# Changes to a nanobody against a TIGR02265 family protein

Target, a TIGR02265 family protein from Archangiaceae: MDSSDALQLRIRAATEKDVLLGMFFDSSMENLQRQLGPTEAEAVRREVFGSRNIVSFFRYPVADLLKLVDLGVKRNKTSARSYDDSIAEFGRAAVNYFFDSQAGKMMSFLSGDEPHRLMASSPAAYKAVSAFGERAYERVGPRSGKLICQGEFLGPAWTQGVVEQALLKAAKVHARARVEVKNASGSDFIVHVEW

Starting nanobody (VHH): QVQLVESGGGLVQAGDSLRLACAASGITFRLDAMGWFRQAPGKEREYIARIRRSESDTYYADSVKGRYTISRDNAKNTAYLQMNSLKPEDTANYYCAALGFETTGGIERALVYWGQGTQVTVSS

Modelled complex:
């Protein structure tokens, strides 16, 4: 459902206005350290950012995050995970950081632990932490729905990880997410979720 | 334009009660949840009570459980926070927050709002 080639297309399509919080660079570095160890994770960071500092509450281009993530997955020569599973782990790490943030705490406080409510709140959550793409939630059945994503530069595998982890962490359900990709770059897709 | 206006704050003595109100205006959609958070100087924001459109569906932070009661009047889009047995550590700005859902063509969209706050000061 995702690939380095598709991710590179998204890097080229994103502009300097397509930004997200530095918090997600922090979460991605934590995941890289788990996957590669601290020495290789730092080498990947330096190759993408040089000596730049990333501040968690500032906003940075999503293209820079995608470069970090793609290079990190390619450097992991011992991984048994697929490309999709490796990218999804970055999405899962991002969720853990999000729910520790003020935006995540407000959303969790108001939404509670009901899966439809949490999923319907996700477009607003994305708006609080990023400035790109559109997301819309549609309730399908009592325990199922779909998240419609357009211009989502983080892509389908990241978002699959986000959806499954968000429902696990905030609603305590083991959801299954299946992604239906709509374009070659993987920026347009539907996440079909059930729990 | 949607606005949340808090009222009922003030200066009281330890052991006193206060009742806060949060009136929501400009609502053109279903208002699912209303709640309160507070922030004292130099402290992190604390989420203290939330009530859903189903008035029995409530949440309370441990710090206020048993002392505070949240309620709402759905016809008026107003939430209330009854605060009993107030302590000096309850001193804070109290903010109302609300979550609404707008549905168009099967698509659900959450809308989150909060007010400018009302000060509660509890003296020893």
């Amino acid at each position: 459902m995702d690939s380095s080639d598709a991710l590179q297309l998204r890097i080229r399509a994103a502009t300097e206005k397509d930004v997200l919080l530095g918090m997600f660079f922090d979460s991605s570095m934590e995941n890289l350290q788990r996957q590669l160890g601290p020495t290789e994770a730092e080498a990947v960071r330096r190759e993408v950012f040089g000596s730049r500092n990333i501040v968690s509450f500032f906003r940075y281009p999503v293209a820079d995050l995608l470069k970090l993530v793609d290079l990190g997955v390619k450097r992991n020569k011992t991984s048994a995970r697929s490309y999709d599973d490796s990218i999804a782990e970055f999405g899962r790490a991002a969720v853990n950081y999000f729910f520790d943030s003020q935006a995540g705490k407000m959303m969790s406080f108001l939404s509670g632990d009901e899966p439809h409510r949490l999923m319907a709140s996700s477009p607003a959550a994305y708006k609080a932490v990023s400035a790109f793409g559109e997301r819309a939630y549609e309730r399908v059945g009592p325990r199922s729905g779909k998240l419609i994503c357009q211009g989502e530069f983080l892509g389908p595998a990241w978002t699959q990880g986000v959806v499954e982890q968000a429902l696990l962490k905030a609603a305590k359900v083991h959801a299954r997410a299946r992604v239906e990709v709509k374009n070659a770059s993987g920026s347009d897709f539907i996440v079909h979720v059930e729990w | 334009q949607v606005q949340l206006v808090e009222s009922g704050g003030g200066l009281v003595q330890a052991g006193d009660s206060l009742r806060l109100a949060c009136a929501a205006s400009g609502i053109t959609f279903r208002l699912d949840a209303m709640g309160w958070f507070r922030q004292a100087p130099g402290k992190e924001r604390e989420y203290i009570a939330r009530i859903r459109r189903s008035e029995s569906d409530t949440y309370y932070a441990d710090s206020v459980k048993g002392r505070y009661t949240i309620s709402r009047d759905n016809a008026k889009n107003t939430a209330y926070l009854q605060m009993n047995s107030l302590k000096p550590e309850d001193t804070a700005n109290y903010y109302c927050a609300a979550l609404g859902f707008e549905t168009t063509g099967g698509i659900e969209r959450a809308l989150v709002y909060w007010g400018q706050g009302t000060q509660v000061t509890v003296s020893s």

The site spanned a hydrophobic helical patch of the target (Met106, Phe109, Leu110), a neighbouring helix (Arg117, Ala120, Ser121) and a strand from Ala136 to Arg139. The binder's framework, CDR2 and CDR3 covered the patch, CDR1 met target Arg117, and CDR3 extended to the strand.

All structures and binding outcomes here were predicted computationally, not measured. Numbering is sequential along each chain and follows no antibody scheme. Every change was made in the binder, and each mutant was compared with the parent sequence, meaning the best design up to that point. Only improvements were carried forward.

## I107L, E108Q and V112L

Binder Ile107 rested against target Ala136, Glu108 formed a salt bridge with target Arg139, and Val112 grazed the patch. The mutant was predicted to engage the target less strongly than the parent sequence did. Leu107 moved to target Glu138, Gln108 lost the bridge, and Leu112 displaced binder Ala97 as a contact of target Met106. The rearranged packing may have fitted less well.

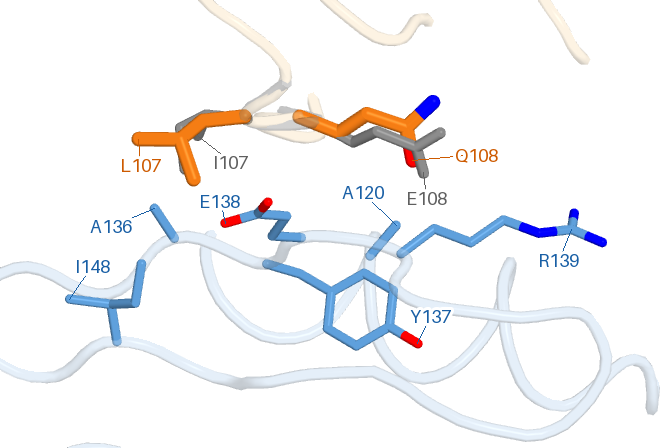
I107L and E108Q near target Ala136, Glu138 and Arg139, with old side chains gray, new ones orange and target residues blue. Throughout, dashed lines are the polar contacts of just the one model drawn; the text follows the consensus of the predictions, so the two can differ.

## G35E and V112I

Binder Gly35 lightly touched target Phe109, and Val112 skimmed target Met106 and Leu110. For predicted binding, the result was a large loss relative to the parent sequence. No reliable complex emerged. Burying a carboxylate beside the hydrophobic patch was a plausible cause.

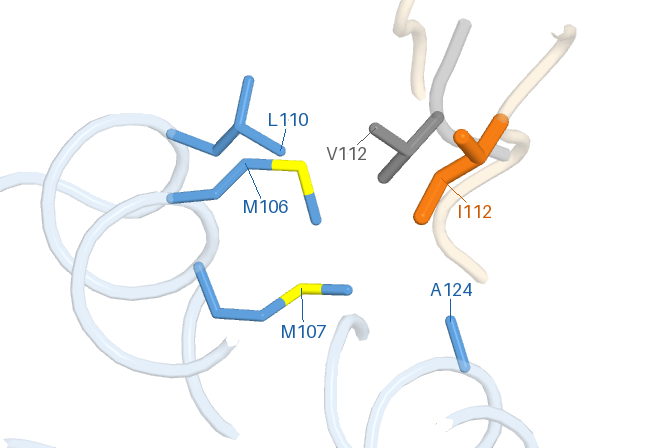
V112I beside target Met106 and Leu110.

## Y59M and F101L

Binder Tyr59 lay against target Phe109, and Phe101 against target Arg117 and Ala120. Under these changes, the modelled interaction was strongly disfavoured. Met59 found no stable partner, Leu101 only brushed target Ala120, and binder Arg50 lost its hydrogen bond to the target backbone. Removing the tyrosine ring may have loosened the grip on the patch.

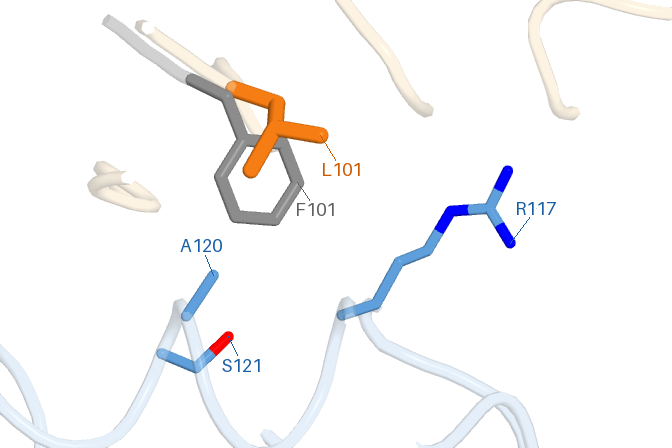
F101L near target Arg117, Ala120 and Ser121.

## R50Y, Y59W and V112I

Binder Arg50 hydrogen-bonded to the backbone of target Phe109 and also contacted target Leu110, while Tyr59 and, faintly, Val112 touched the same patch. This mutant was expected to bind less strongly than the parent sequence. Both new rings met target Phe109, but the hydrogen bond disappeared, and neither binder Tyr50 nor Ala97 reached target Leu110. Aromatic contact apparently could not make up the difference.

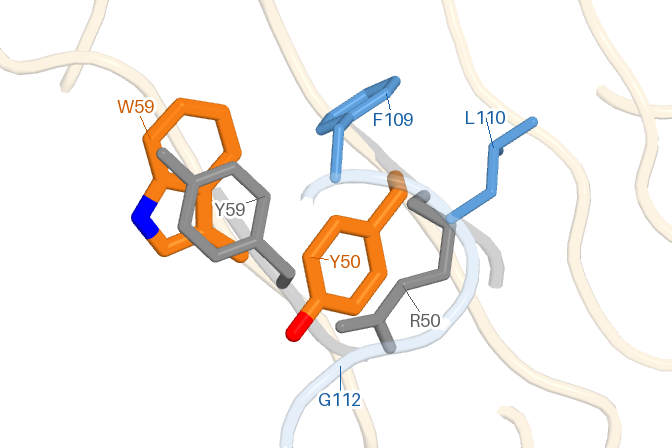
R50Y and Y59W around target Phe109 and Leu110.

## A33W, A97M and E108D

Binder Ala33 grazed target Leu110, Ala97 sat against target Met106 and Leu110, and Glu108 held the strand. The computed result was a large loss in binding, with no dependable placement of the nanobody. The two alanine sites probably lacked room for bulky replacements.

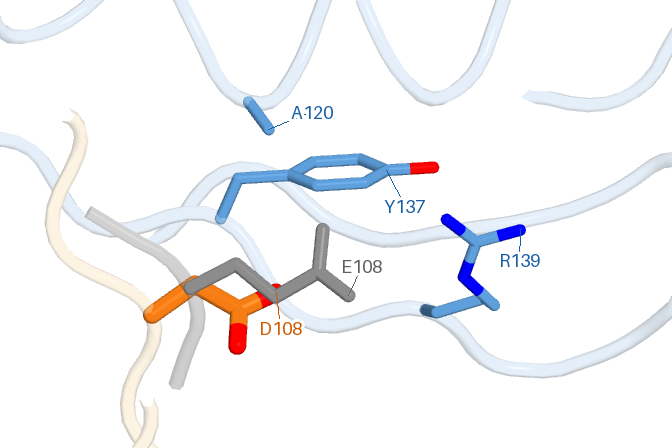
E108D, laid onto the parent's pose, near target Tyr137 and Arg139.

## A97M and E108W

Binder Ala97 contacted the patch, and Glu108 bonded to target Tyr137 and Arg139. Interaction was predicted to be strongly disfavoured. The binding mode was left unresolved. A97M recurred from the previous mutant, which suggested crowding at the patch, although it was never tested alone.

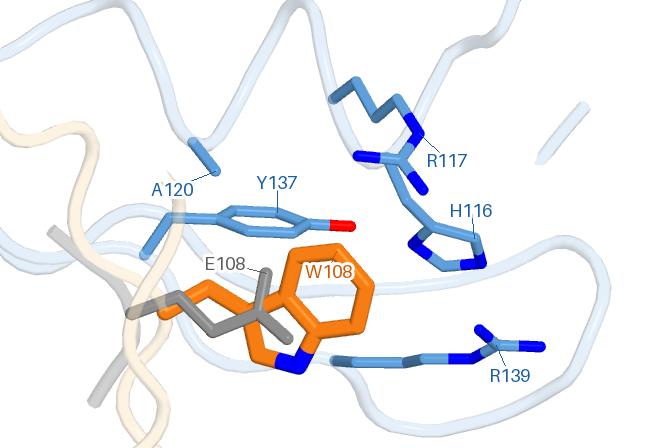
E108W near target His116, Ala120, Tyr137 and Arg139.

## Y59S, L99F and I107V

Binder Tyr59, Leu99 and Ile107 touched target Phe109, Leu110 and Ala136, respectively. In the prediction, the mutant engaged the target less strongly than the parent sequence did. Phe99 and Val107 kept those partners, but Ser59 lost contact and binder Tyr47 left target Met106. Thinner coverage of the patch was a likely cost.

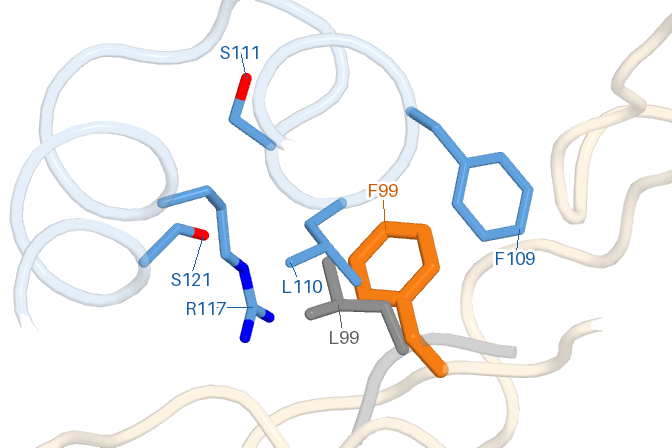
L99F near target Leu110, Arg117 and Ser121.

## D57S and E108Q

Binder Asp57 had no lasting target contact, whereas Glu108 paired its charge with target Arg139. For modelled binding, the result was approximate parity with the parent sequence, which was retained. Gln108 gave up the salt bridge, kept the backbone hydrogen bond to target Tyr137 and touched target Ala120. The negative charge therefore appeared dispensable.

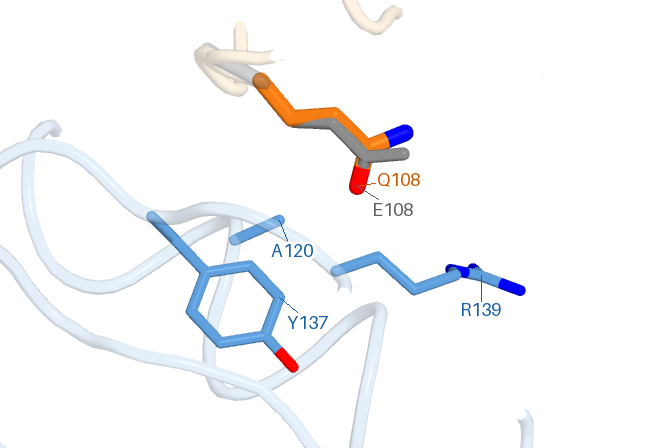
E108Q beside target Ala120, Tyr137 and Arg139.

## D57S, L99A and L111F

Of these binder residues, only Leu99 had a consistent partner, target Leu110. The computed interaction was heavily disfavoured, and no convincing complex formed. Shortening Leu99 may have left a cavity over the patch, though a structural effect of L111F could not be excluded.

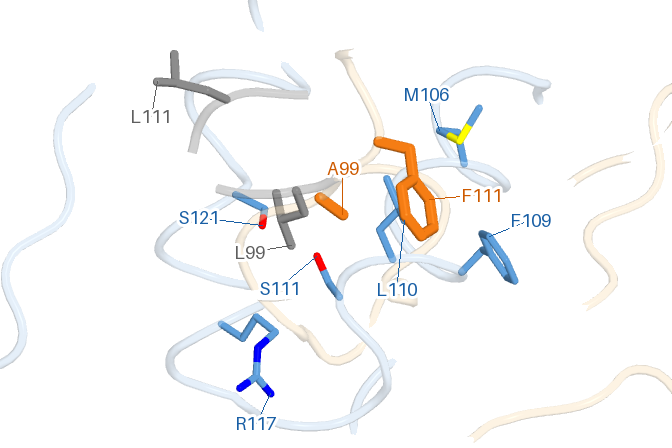
L99A and L111F, laid onto the parent's pose, near target Met106, Leu110 and Ser121.

## R50T, R52Y and Y59L

Binder Arg50 and Tyr59 held target Phe109, while Arg52 hydrogen-bonded to the backbone of target Leu110 and Ser111, close to the like-charged target Arg117. The mutant was predicted to bind more weakly than the parent sequence. The nanobody shifted: its Asp32 switched salt bridges from target Arg117 to Arg139, and its Tyr47 left target Lys105 and Met106. Those disruptions seemingly outweighed any relief of charge repulsion.

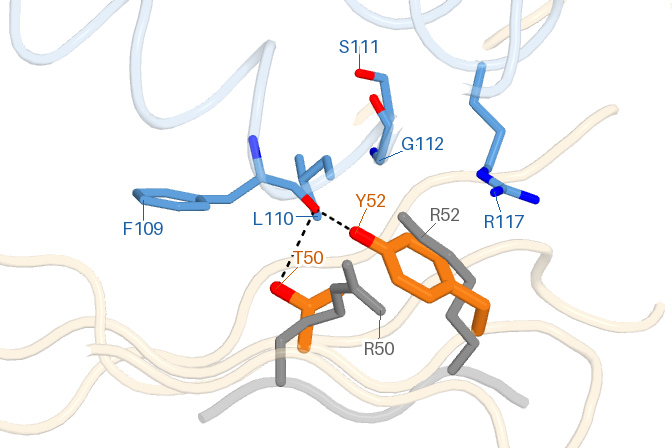
R52Y and R50T near target Phe109, Gly112 and Arg117.

## Y59R, L99F and E108Q

Binder Tyr59 and Leu99 covered target Phe109 and Leu110, and Glu108 met the strand. The predicted result was a large loss in binding. Arg59 gained a salt bridge to target Asp113, yet binder Tyr47 and Ala97 both came away from target Met106. A new ion pair was presumably poor compensation for disturbed hydrophobic packing.

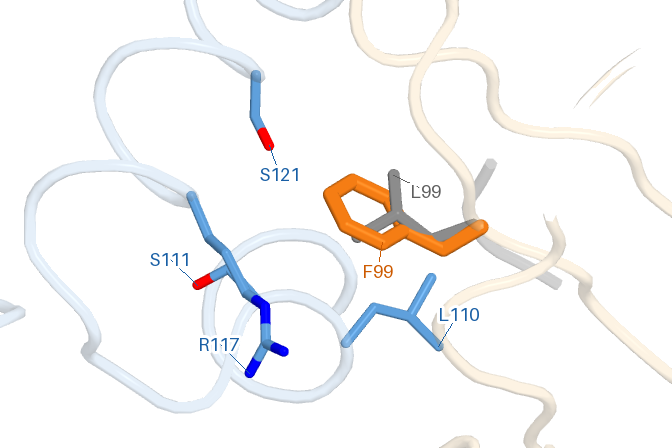
L99F beside target Leu110, Ser111 and Ser121.

## E55G, F101L and E108Q

Binder Glu55 made no stable contact, Phe101 leaned on target Arg117 and Ala120, and Glu108 bridged to target Arg139. Under these changes, the modelled interaction was strongly favoured, and the mutant became the parent sequence.

Leu101 made little contact, but Gln108 kept its backbone bond and lay against target Arg139. Binder Ile107 gained target Tyr137 and Glu138, and binder Ala110 settled against target Ala120. A closer fit of CDR3 may explain the gain. F101L and E108Q had each appeared without improvement, so E55G or the combination may have mattered.

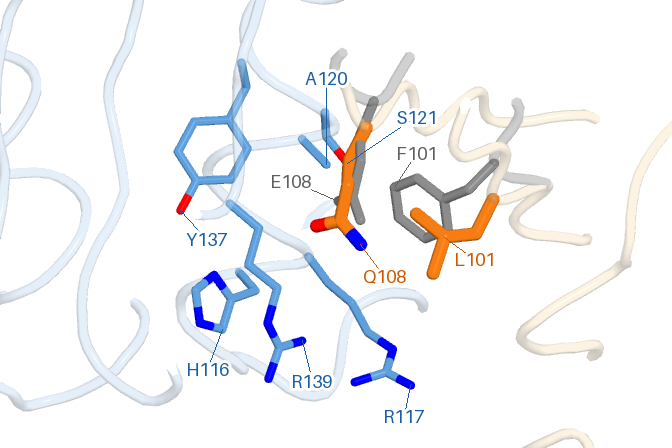
E108Q and F101L near target Arg117, Ala120, Tyr137 and Arg139.

## D32F, R52F and V112L

Binder Asp32 formed a salt bridge with target Arg117, Arg52 bonded to the backbone of target Ser111, and Val112 now sat against the patch. The mutant was expected to engage the target far less strongly than the new parent sequence. It could not be placed reliably, perhaps because phenylalanine could supply neither polar interaction.

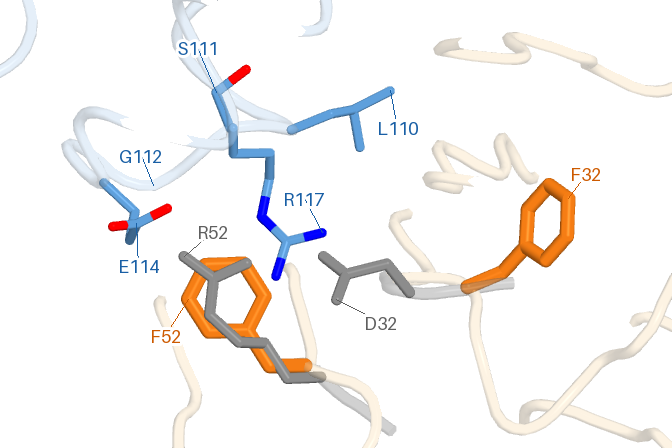
R52F and D32F near target Ser111 and Arg117.

## R50T and A110T

Binder Arg50 gripped target Phe109 and Leu110, while Ala110 nestled against target Ala120 and Ser121. For computed binding, the result was a large loss. No trustworthy structure was available to explain it, though a short threonine probably could not cover the patch as arginine had.

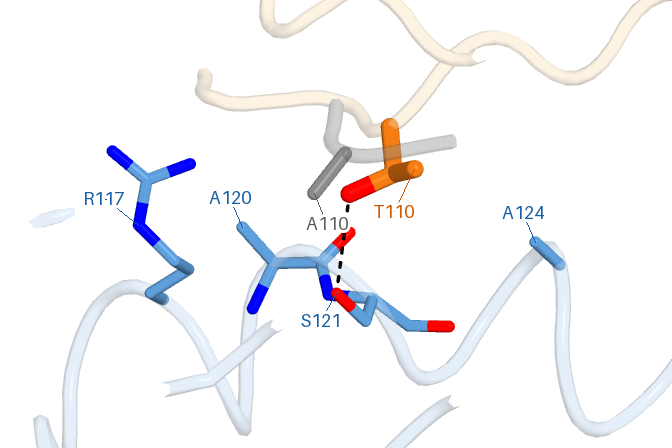
A110T beside target Ala120, Ser121 and Ala124.

## G106N, Q108F and A110T

Binder Gly106 skimmed the strand, Gln108 bonded to target Tyr137, and Ala110 shared a backbone hydrogen bond with target Ala120. Interaction was predicted to be strongly disfavoured. Asn106 and Thr110 added hydrogen bonds and Phe108 made broad contact, so the new contacts did not explain the loss. Added bulk may have unseated CDR3, since binder Ile107 left target Tyr137 and binder Val112 left target Leu110.

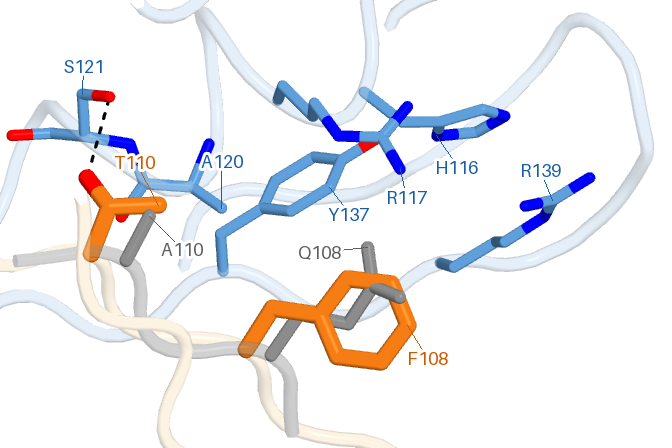
A110T and Q108F near target Ala120, Ser121, Tyr137 and Arg139.

## A97L and I107Y

Binder Ala97 touched target Met106 and Leu110, and Ile107 lay along target Ala136 to Glu138. As modelled, the mutant bound far less strongly than the parent sequence. Leu97 reached target Phe109 and Tyr107 reached target Ile148, but binder Phe37 and Arg45 lost interactions with target Met106 and Gln102, respectively. The larger side chains may have propped the framework away.

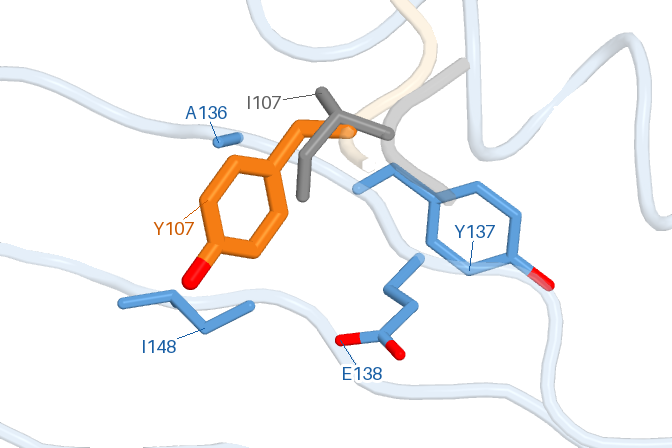
I107Y near target Ala136, Glu138 and Ile148.

## G35M, Q108V and V112W

Binder Gly35 grazed the patch, Val112 rested on it, and Gln108 lay against target Arg139. The result was a large loss in predicted binding. Val108 kept the backbone bond, and Met35 and Trp112 reached the patch, but binder Phe37 and Ala97 lost their contacts there. Extra volume again seemed to displace existing packing.

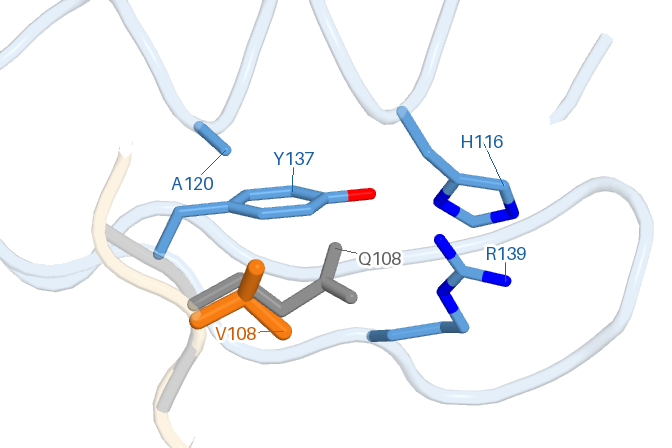
Q108V near target Ala120, Tyr137 and Arg139.

## F29D and R109E

Binder Phe29 had no persistent target contact, and Arg109 only brushed target Ala120. Under these changes, the computed interaction was favoured, and both were kept. Neither new side chain gained a partner, but binder Gly106 formed a backbone hydrogen bond with target Arg139. A more negative binder may have suited a site bearing Arg117 and Arg139, although the contacts did not establish this.

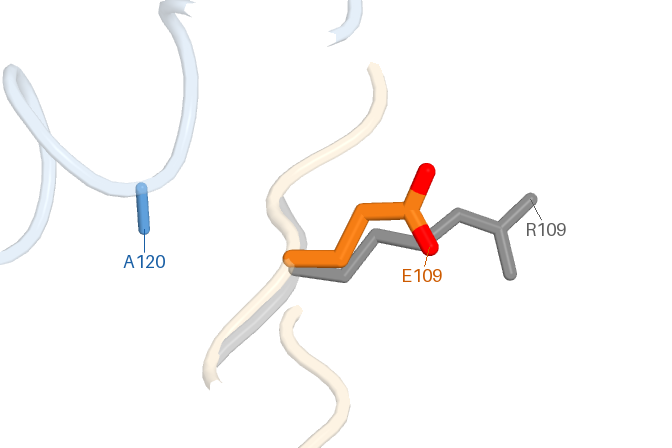
R109E beside target Ala120.

## The final design and what the target wanted

The best design carried F29D, E55G, F101L, E108Q and R109E. It was predicted to bind far better than the starting nanobody, with a confidently modelled interface.

Final sequence: QVQLVESGGGLVQAGDSLRLACAASGITDRLDAMGWFRQAPGKEREYIARIRRSGSDTYYADSVKGRYTISRDNAKNTAYLQMNSLKPEDTANYYCAALGLETTGGIQEALVYWGQGTQVTVSS

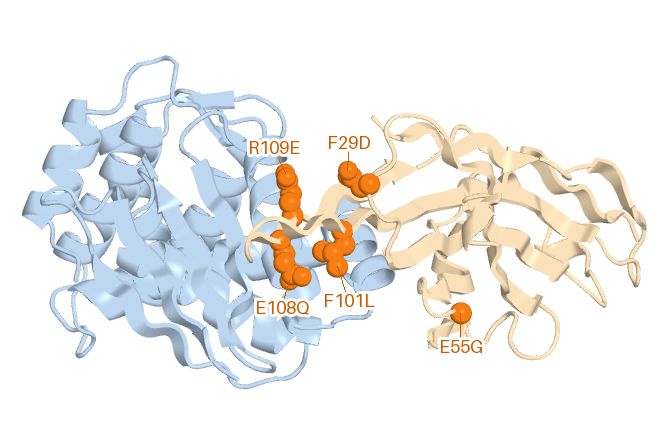
The final complex, with the target pale blue, the binder pale orange and side chains that differ from the start as orange spheres.

The predictions favoured a close cover over target Met106, Phe109 and Leu110, built from the binder's aromatic Phe37, Tyr47 and Tyr59 and aliphatic Ala97, Leu99 and Val112. Around it, binder Arg50 and Arg52 donated hydrogen bonds to the target backbone, and the acidic Asp32 paired with target Arg117. CDR3 attached through the backbones of Gly106, Gln108 and Ala110, with Ile107 along the strand. Position 108 needed no charge.

The predictions disfavoured mutants that enlarged binder Gly35, Ala97, Ala110 or Val112, or replaced Arg50, Arg52, Tyr59 or Leu99, even when new contacts appeared. Because changes always came in groups, these preferences remained inferences. Both predicted gains left the residues covering the patch unchanged and altered positions in or around the rest of the interface, with CDR3 making more contact along the target strand.